The starting design is a 65-residue helical minibinder set against a DUF695 domain-containing protein.

Target: MSDELPSGWDAWSEEPTRLVLVYRPDVFDAGEFPAPCLPTLYVTKGSRDRRPGRPDPDADDPWHVTLYLEPEIEGVTAVYDDRDAALGGALDLARDFAAGEFDYRSWYQVPRPAYLDRLDELTGRGT

Starting design: PSEREIGEEYVREFEREVAERGPESLAEVWWDFLERLQRELGPSERAFKIYFYVRITVMWEYFLQ

Computed backbone of the complex, before any changes:
Amino acid sequence: MSDELPSGWDAWSEEPTRLVLVYRPDVFDAGEFPAPCLPTLYVTKGSRDRRPGRPDPDADDPWHVTLYLEPEIEGVTAVYDDRDAALGGALDLARDFAAGEFDYRSWYQVPRPAYLDRLDELTGRGT
Amino acid sequence: PSEREIGEEYVREFEREVAERGPESLAEVWWDFLERLQRELGPSERAFKIYFYVRITVMWEYFLQ
């Protein structure tokens, strides 16, 4: 899994019904990439909400792929029939994000210039 | 202490602040708490692991729907 991820993406959690991918193209540059600037992909079977006490997902439940930016900005959401489709969709999203294909500045109602300028640098959108 | 143990303490602090300010303040408290984490932890790989543990826990428990 992790060796198949697009450039800059890493796997934080790999479970049968839940995967969490994080965008951190420079692992050791924490001083120049503040921790709150961590775009994240959530890949979950059944519900995006896995609160304590929720039943396990049913075999027929769909898979959700959700891209979040800091702090709680939901960017892209997609639904898939099975795990392989959801993984393919998540990898496509991760690749497109890292390639600067999304206008993520438009997702923010409050200015975040330091965060978004840094994202432009990492994804190449400012070029 | 481990990054997870430190992160769990921060999550408890976040939850106390939400309880004090009320659930309608959730996003504002979380935004303020992220700034606090950056200030208190500073830059490092260890700080990143603590930040991300707190972030995934809060997002999972409170924001993912």
């Amino acid at each position: 899994m992790s060796d198949e991820l697009p450039s800059g993406w890493d796997a934080w959690s790999e479970e049968p019904t839940r995967l969490v991918l994080v965008y951190r193209p420079d692992v050791f540059d924490a001083g120049e990439f503040p921790a709150p600037c961590l775009p994240t992909l959530y890949v979950t079977k059944g519900s995006r909400d896995r609160r304590p006490g929720r039943p396990d997902p049913d075999a027929d439940d769909p898979w959700h792929v959700t891209l979040y930016l800091e702090p709680e900005i939901e960017g892209v959401t997609a639904v898939y029939d099975d795990r392989d489709a959801a993984l393919g969709g998540a990898l496509d999203l991760a690749r497109d994000f890292a390639a600067g294909e999304f206008d993520y500045r438009s997702w923010y109602q409050v200015p975040r210039p330091a965060y978004l300028d840094r994202l432009d640098e990492l994804t190449g959108r400012g070029t | 202490p481990s990054e997870r143990e430190i992160g769990e303490e921060y999550v408890r602090e976040f939850e106390r602040e939400v309880a004090e300010r009320g659930p309608e303040s959730l996003a504002e408290v979380w935004w303020d708490f992220l700034e606090r984490l950056q200030r208190e932890l500073g830059p490092s790989e260890r700080a990143f692991k603590i930040y991300f543990y707190v972030r995934i826990t809060v997002m999972w428990e409170y924001f993912l729907q």

The binder's third helix lies across the target's strands. Its Phe48 and Phe52 cover target Trp12, its Arg55 pairs with target Glu70, and its Met59 and Leu64 rest on target Tyr42 and Tyr68. From the second helix, binder Trp30 reaches target Pro71. All structures and effects described here are computed predictions, not measurements.

Round 1 makes the binder mutation F52L, replacing a third-helix ring that contacts target Trp12, Val20, Val22 and Thr40. Predicted binding is essentially unchanged, so the starting design remains the running best. Leucine touches target Trp12 and Leu38, suggesting that an aliphatic side chain is enough here.

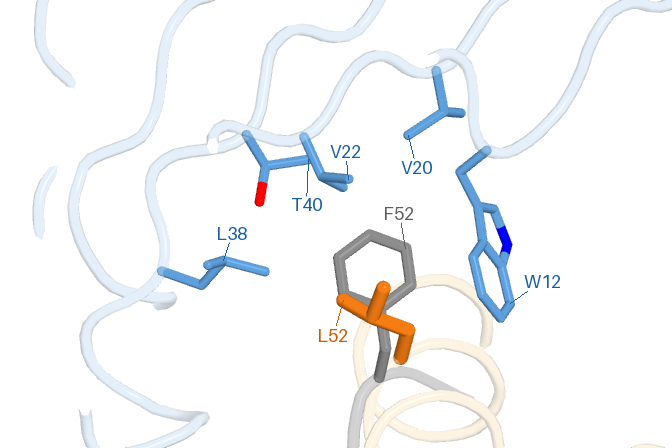
F52L near target Trp12, Val20, Val22 and Leu38, with the old side chain gray, the new one orange and target residues blue. The close-ups each come from a single predicted structure, whose polar contacts are dashed; the text counts only contacts that most of the models share.

Round 2 combines S25R, S44G and F52M. Neither loop serine contacts the target consistently, while Phe52 lies over target Trp12 and the valines. Predicted affinity increases, and all three mutations carry forward. The binder shifts, with Met52 meeting target Trp12 and Leu38, Gly44 grazing target Asp29 and Ala30, and Arg25 finding no lasting partner. No single mutation can be credited.

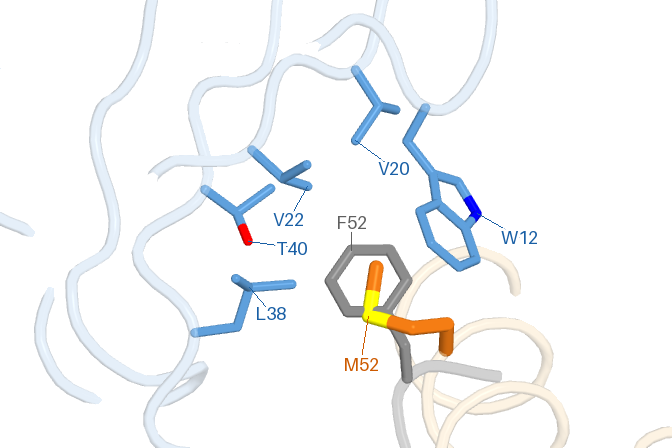
F52M beside target Trp12, Val20, Val22, Leu38 and Thr40.

Round 3 introduces F48L, Y51E and Q65N. Phe48 nestles among target Trp12, Phe28 and Leu38, Tyr51 touches target Ala35 and Pro36, and terminal Gln65 shares a backbone hydrogen bond with target Ser47. The variant underperforms in silico and is dropped. No reliable binding arrangement emerges, possibly because two aromatic rings leave a largely nonpolar patch together.

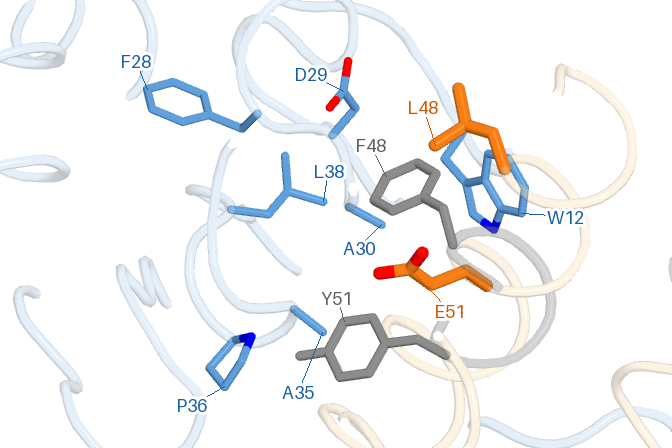
F48L and Y51E among target Trp12, Phe28, Ala35, Pro36 and Leu38.

Round 4 tries L34S in the second helix, where leucine leans on target Pro71. The mutation is predicted to be neutral and is not kept. Serine only brushes target Pro36, but the binder moves and its Gln38 and Arg55 hydrogen-bond to the backbone of target Ala35, perhaps offsetting the lost packing.

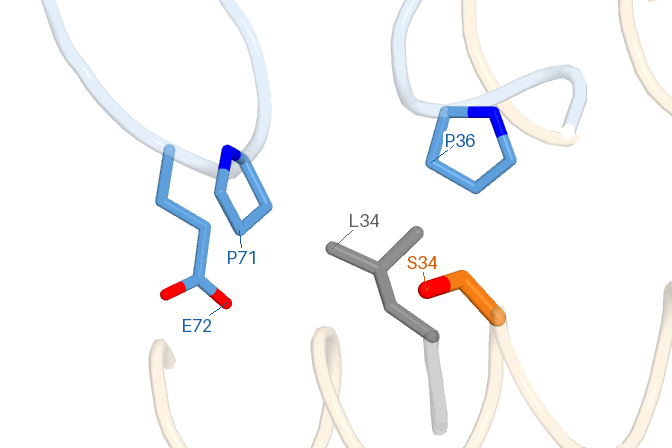
L34S near target Pro36, Pro71 and Glu72.

Round 5 pairs L34S with W60D, removing the leucine on target Pro71 and a third-helix tryptophan lying against target Arg18 and Thr44. This design is predicted to bind more tightly and becomes the running best. In a shifted pose, Ser34 contacts target Pro36 and Asp60 forms a salt bridge with target Arg18. Since L34S alone was neutral, the new charge pair is the likelier source of the gain.

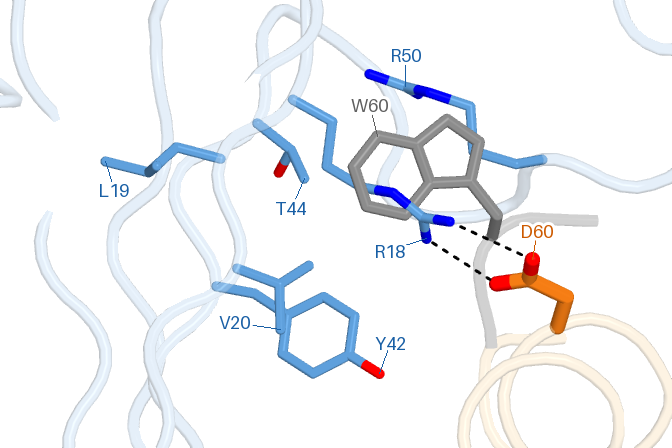
W60D beside target Arg18, Tyr42, Thr44 and Arg50.

Round 6 tests W30Y, at the ring resting on target Pro71. Predicted affinity holds steady, and Trp30 stays. Tyrosine makes the same contact, so either aromatic face seems to suit the proline.

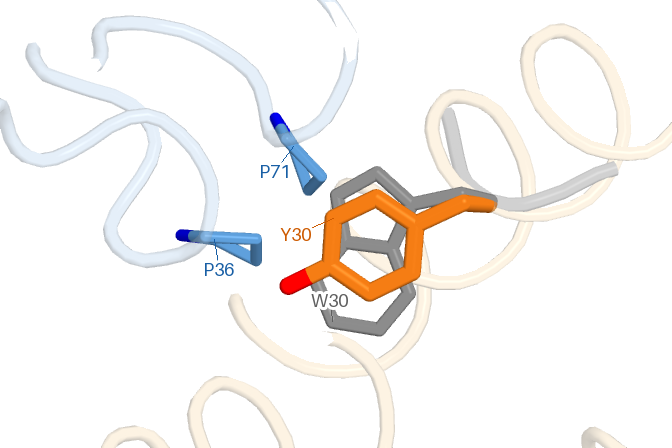
W30Y near target Pro36 and Pro71.

Round 7 makes Y51H. The tyrosine now contacts target Phe28, Ala35 and Leu38 and hydrogen-bonds to the backbone of target Ala35 and Pro36. Predicted binding is about the same, leaving the running best in place. Histidine loses those bonds but sits against target Ala35 and Pro36, and new backbone bonds made by binder Gln38 and Arg55 may compensate.

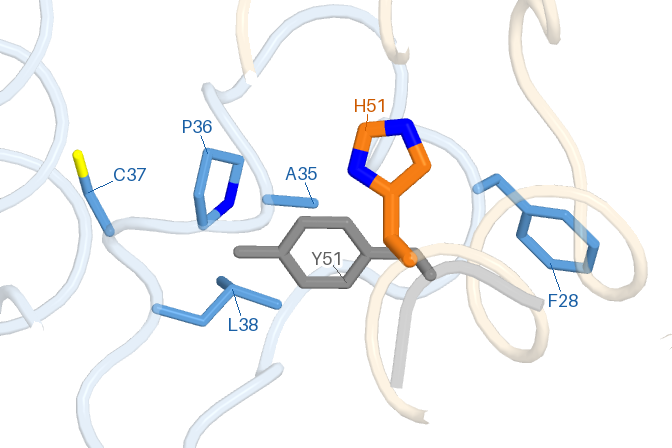
Y51H beside target Phe28, Ala35, Pro36 and Leu38.

Round 8 combines D60Y and Q65E. Asp60 pairs with target Arg18, and Gln65 hydrogen-bonds to target Arg51. Predicted affinity decreases, and both mutations are discarded. The pose changes, with Tyr60 lying on target Arg18, Tyr42 and Thr44, and Glu65 just reaching target Arg48. Packing may be a poor substitute for the salt bridge, though either mutation could be responsible.

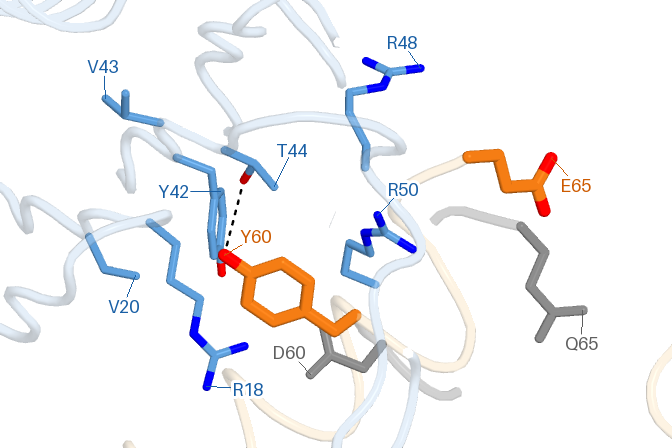
D60Y and Q65E near target Arg18, Tyr42, Thr44 and Arg48.

Round 9 tries Y51L, replacing the tyrosine bonded to the target's Ala35 and Pro36 backbone. The mutation is predicted to be deleterious, so Tyr51 remains. Leucine touches only target Ala35. Given that histidine was tolerated, this site appears to prefer a flat, polar ring that also reaches target Pro36.

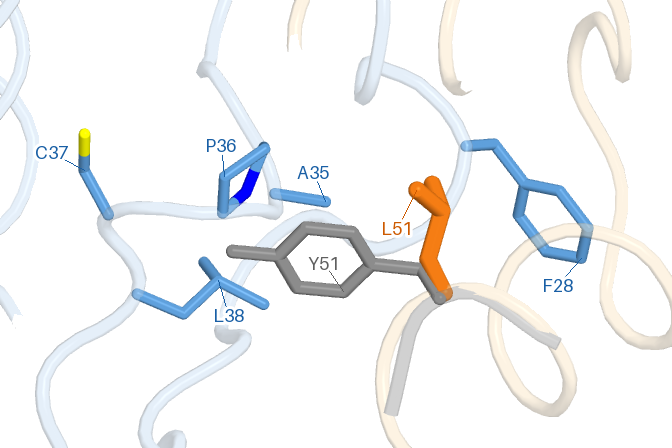
Y51L beside target Phe28, Ala35, Pro36 and Leu38.

Round 10 makes R55M in the middle of the third helix, where arginine hydrogen-bonds to the backbone of target Leu38 and Leu69 and lies against target Pro71. Predicted binding is sharply reduced, and Arg55 is retained. Methionine merely skims target Thr40 and Tyr42, and binder Phe48 and Tyr51 also lose contacts. Its side chain cannot donate hydrogen bonds to backbone carbonyls, which probably costs the helix an anchor.

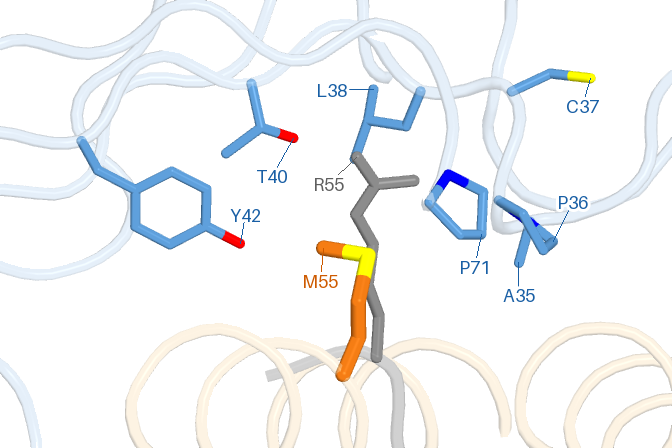
R55M among target Pro36, Leu38, Thr40, Tyr42 and Pro71.

Round 11 tests A47D, at a third-helix alanine that only grazes target Phe28. The variant is predicted to bind more weakly and is set aside. Aspartate has no consistent target partner, and the contacts do not explain the loss.

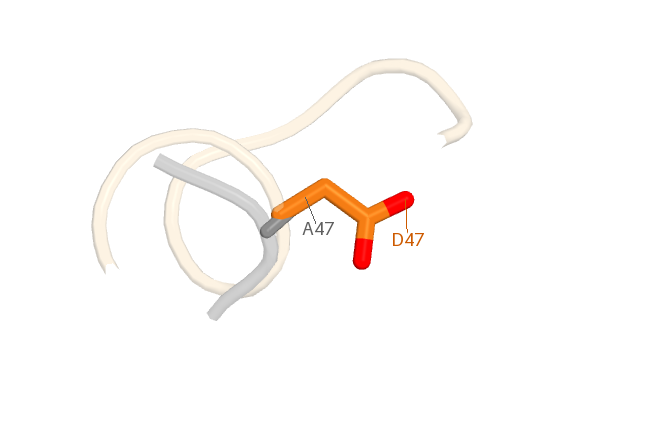
A47D, with no target residue close enough to be drawn.

Round 12 makes M59F, where methionine fits against target Tyr42, Tyr68 and Pro71. Predicted affinity falls, so Met59 stays. Phenylalanine keeps target Tyr68 and Pro71 but loses Tyr42, and binder Phe63 parts from target Glu72. A rigid ring may fit this space less well than a flexible chain.

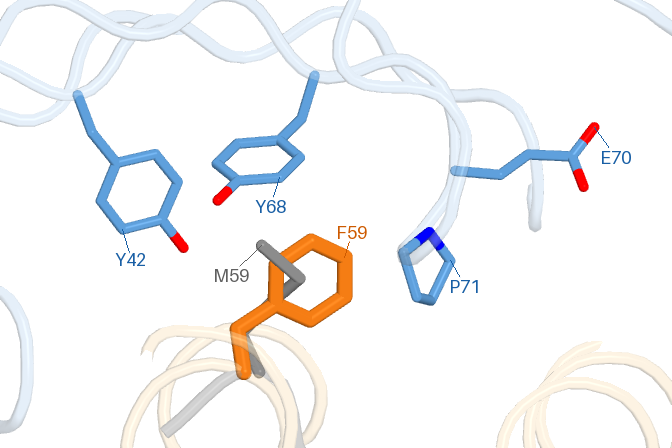
M59F beside target Tyr42, Tyr68, Glu70 and Pro71.

Round 13 tries L64I in the binder's tail, which rests on target Tyr42, Arg48 and Tyr68. The mutation is predicted to be beneficial and joins the running best. Isoleucine preserves that packing, while the backbones of binder Ile64 and Glu61 gain hydrogen bonds to target Arg51. Branching closer to the main chain may hold the tail in a suitable shape.

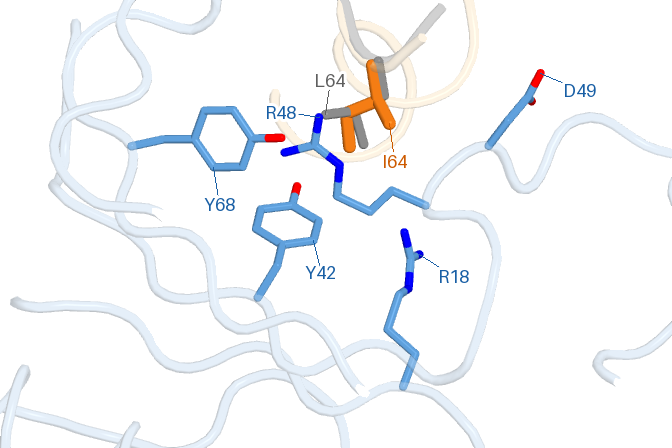
L64I among target Tyr42, Arg48, Asp49 and Tyr68.

Round 14 combines W31E, F48Y and F63G. Trp31 contacts target Arg112, Phe48 covers target Trp12, Val22 and Leu38, and Phe63 lies on target Pro71 and Glu72. Predicted binding is far weaker, and none is kept. The prediction yields no trustworthy placement for the binder. Removing two rings and adding a hydroxyl in a nonpolar pocket could each contribute.

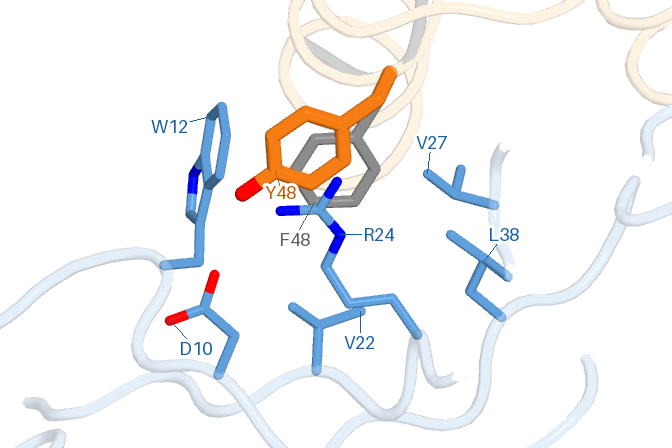
F48Y, with the variant laid onto the earlier design's pose, near target Trp12, Val22, Arg24 and Leu38.

Round 15 pairs Q38G with M52F. Gln38, in the second helix, hydrogen-bonds to the backbone of target Ala35, and Met52 touches target Trp12 and Val22. The pair underperforms badly in silico and is dropped. Phe52 spreads onto target Val20, Leu38 and Thr40 as well, while Gly38 hardly reaches target Ala30. The lost bond and glycine's poor helix propensity are plausible causes, but crowding by the ring cannot be excluded.

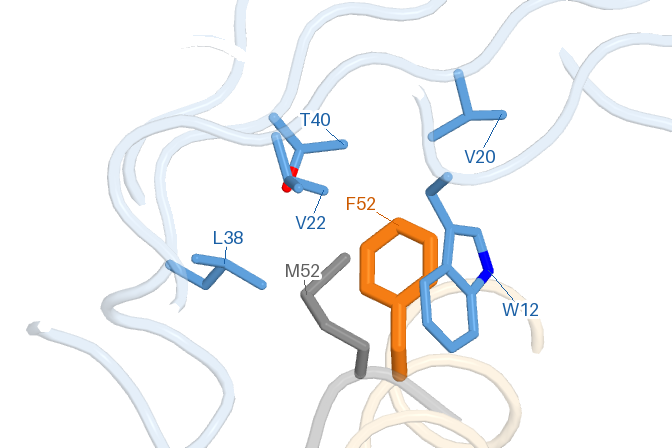
M52F beside target Trp12, Val20, Val22, Leu38 and Thr40.

Round 16 introduces S34F, I56V and I64L. Ser34 contacts target Pro36, Ile56 lightly touches target Trp12, Arg18, Val20 and Tyr42, and Ile64 sits on target Tyr42, Arg48 and Tyr68. Predicted affinity decreases steeply, so the running best stands. Phe34 still meets target Pro36, and Val56 remains in light contact. Leu64 bonds to the backbone of target Asp49, but both backbone bonds to target Arg51 disappear. Undoing L64I probably explains part of the drop.

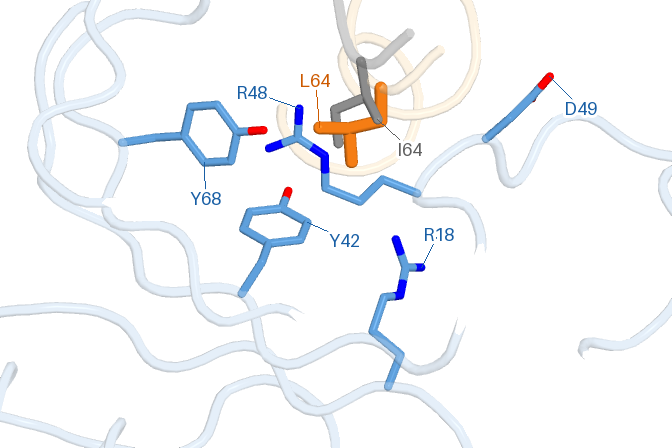
I64L among target Tyr42, Arg48, Asp49 and Tyr68.

Round 17 combines W30F, I56Y and E61L. Trp30 rests on target Pro71, Ile56 skims the surface around target Trp12, and the Glu61 backbone bonds to target Arg51. Predicted binding is reduced, and the mutations are left behind. Phe30 keeps the proline contact, and Tyr56 presses on target Trp12, Ser13 and Val20 while hydrogen-bonding to target Glu15 and Arg18. However, Leu61 loses its bond to target Arg51, and binder Gln38 its bond to target Ala35. These losses may outweigh the added contacts.

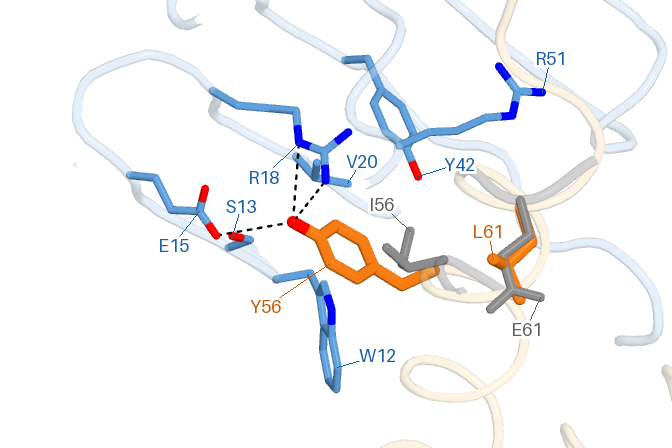
I56Y and E61L near target Trp12, Glu15, Arg18, Val20 and Arg51.

Round 18 makes I56V alone, shortening the side chain that lightly touches target Trp12, Arg18, Val20 and Tyr42. It outperforms the running best in silico and is kept. Valine gives up target Val20 and gains nothing, so the contacts offer no clear explanation. The result does suggest that the loss in round 16 involved S34F, I64L or both.

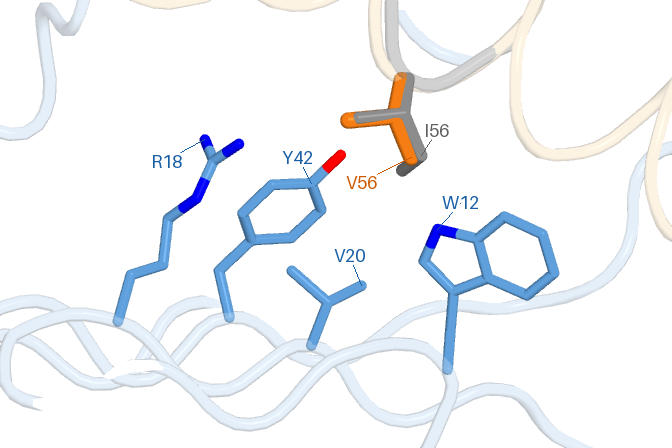
I56V beside target Trp12, Arg18, Val20 and Tyr42.

The best design overall carries S25R, L34S, S44G, F52M, I56V, W60D and L64I. It is predicted to bind much more tightly than the starting design, with a confidently modelled interface.

Final design: PSEREIGEEYVREFEREVAERGPERLAEVWWDFSERLQRELGPGERAFKIYMYVRVTVMDEYFIQ

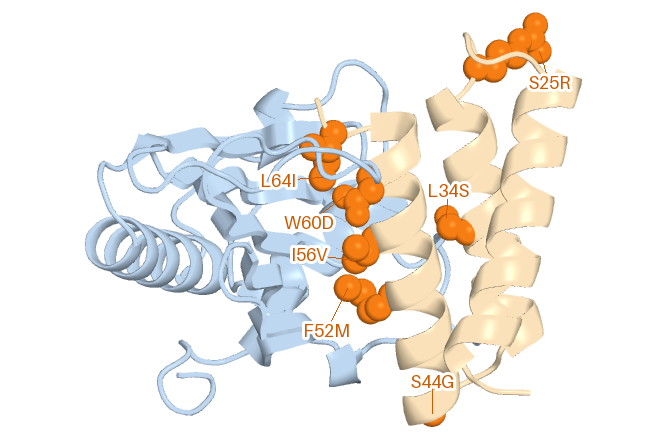
The final complex, with the target pale blue, the binder pale orange and side chains that differ from the start as orange spheres.

Against this target, the predictions favor a helix anchored by binder Arg55, which hydrogen-bonds to the backbone of target Leu38 and Leu69. Around it, they favor a polar ring at binder position 51 for target Pro36, flexible methionine at 59 for target Tyr68 and Pro71, and aspartate at 60 for target Arg18. Small valine suits position 56, and isoleucine at 64 packs against target Tyr42 and Tyr68 with the neighboring backbone bonded to target Arg51.

Binder Phe48 and Met52 cover the nonpolar patch at target Trp12 and Val22, while Trp31, Gln38 and Phe63 contact the surrounding loops, although the case for these residues rests on combined mutations. Binder position 30 accepts tryptophan or tyrosine against target Pro71. The predictions argue against methionine at 55, leucine at 51, phenylalanine at 59, aspartate at 47, and replacing several interface aromatics at once.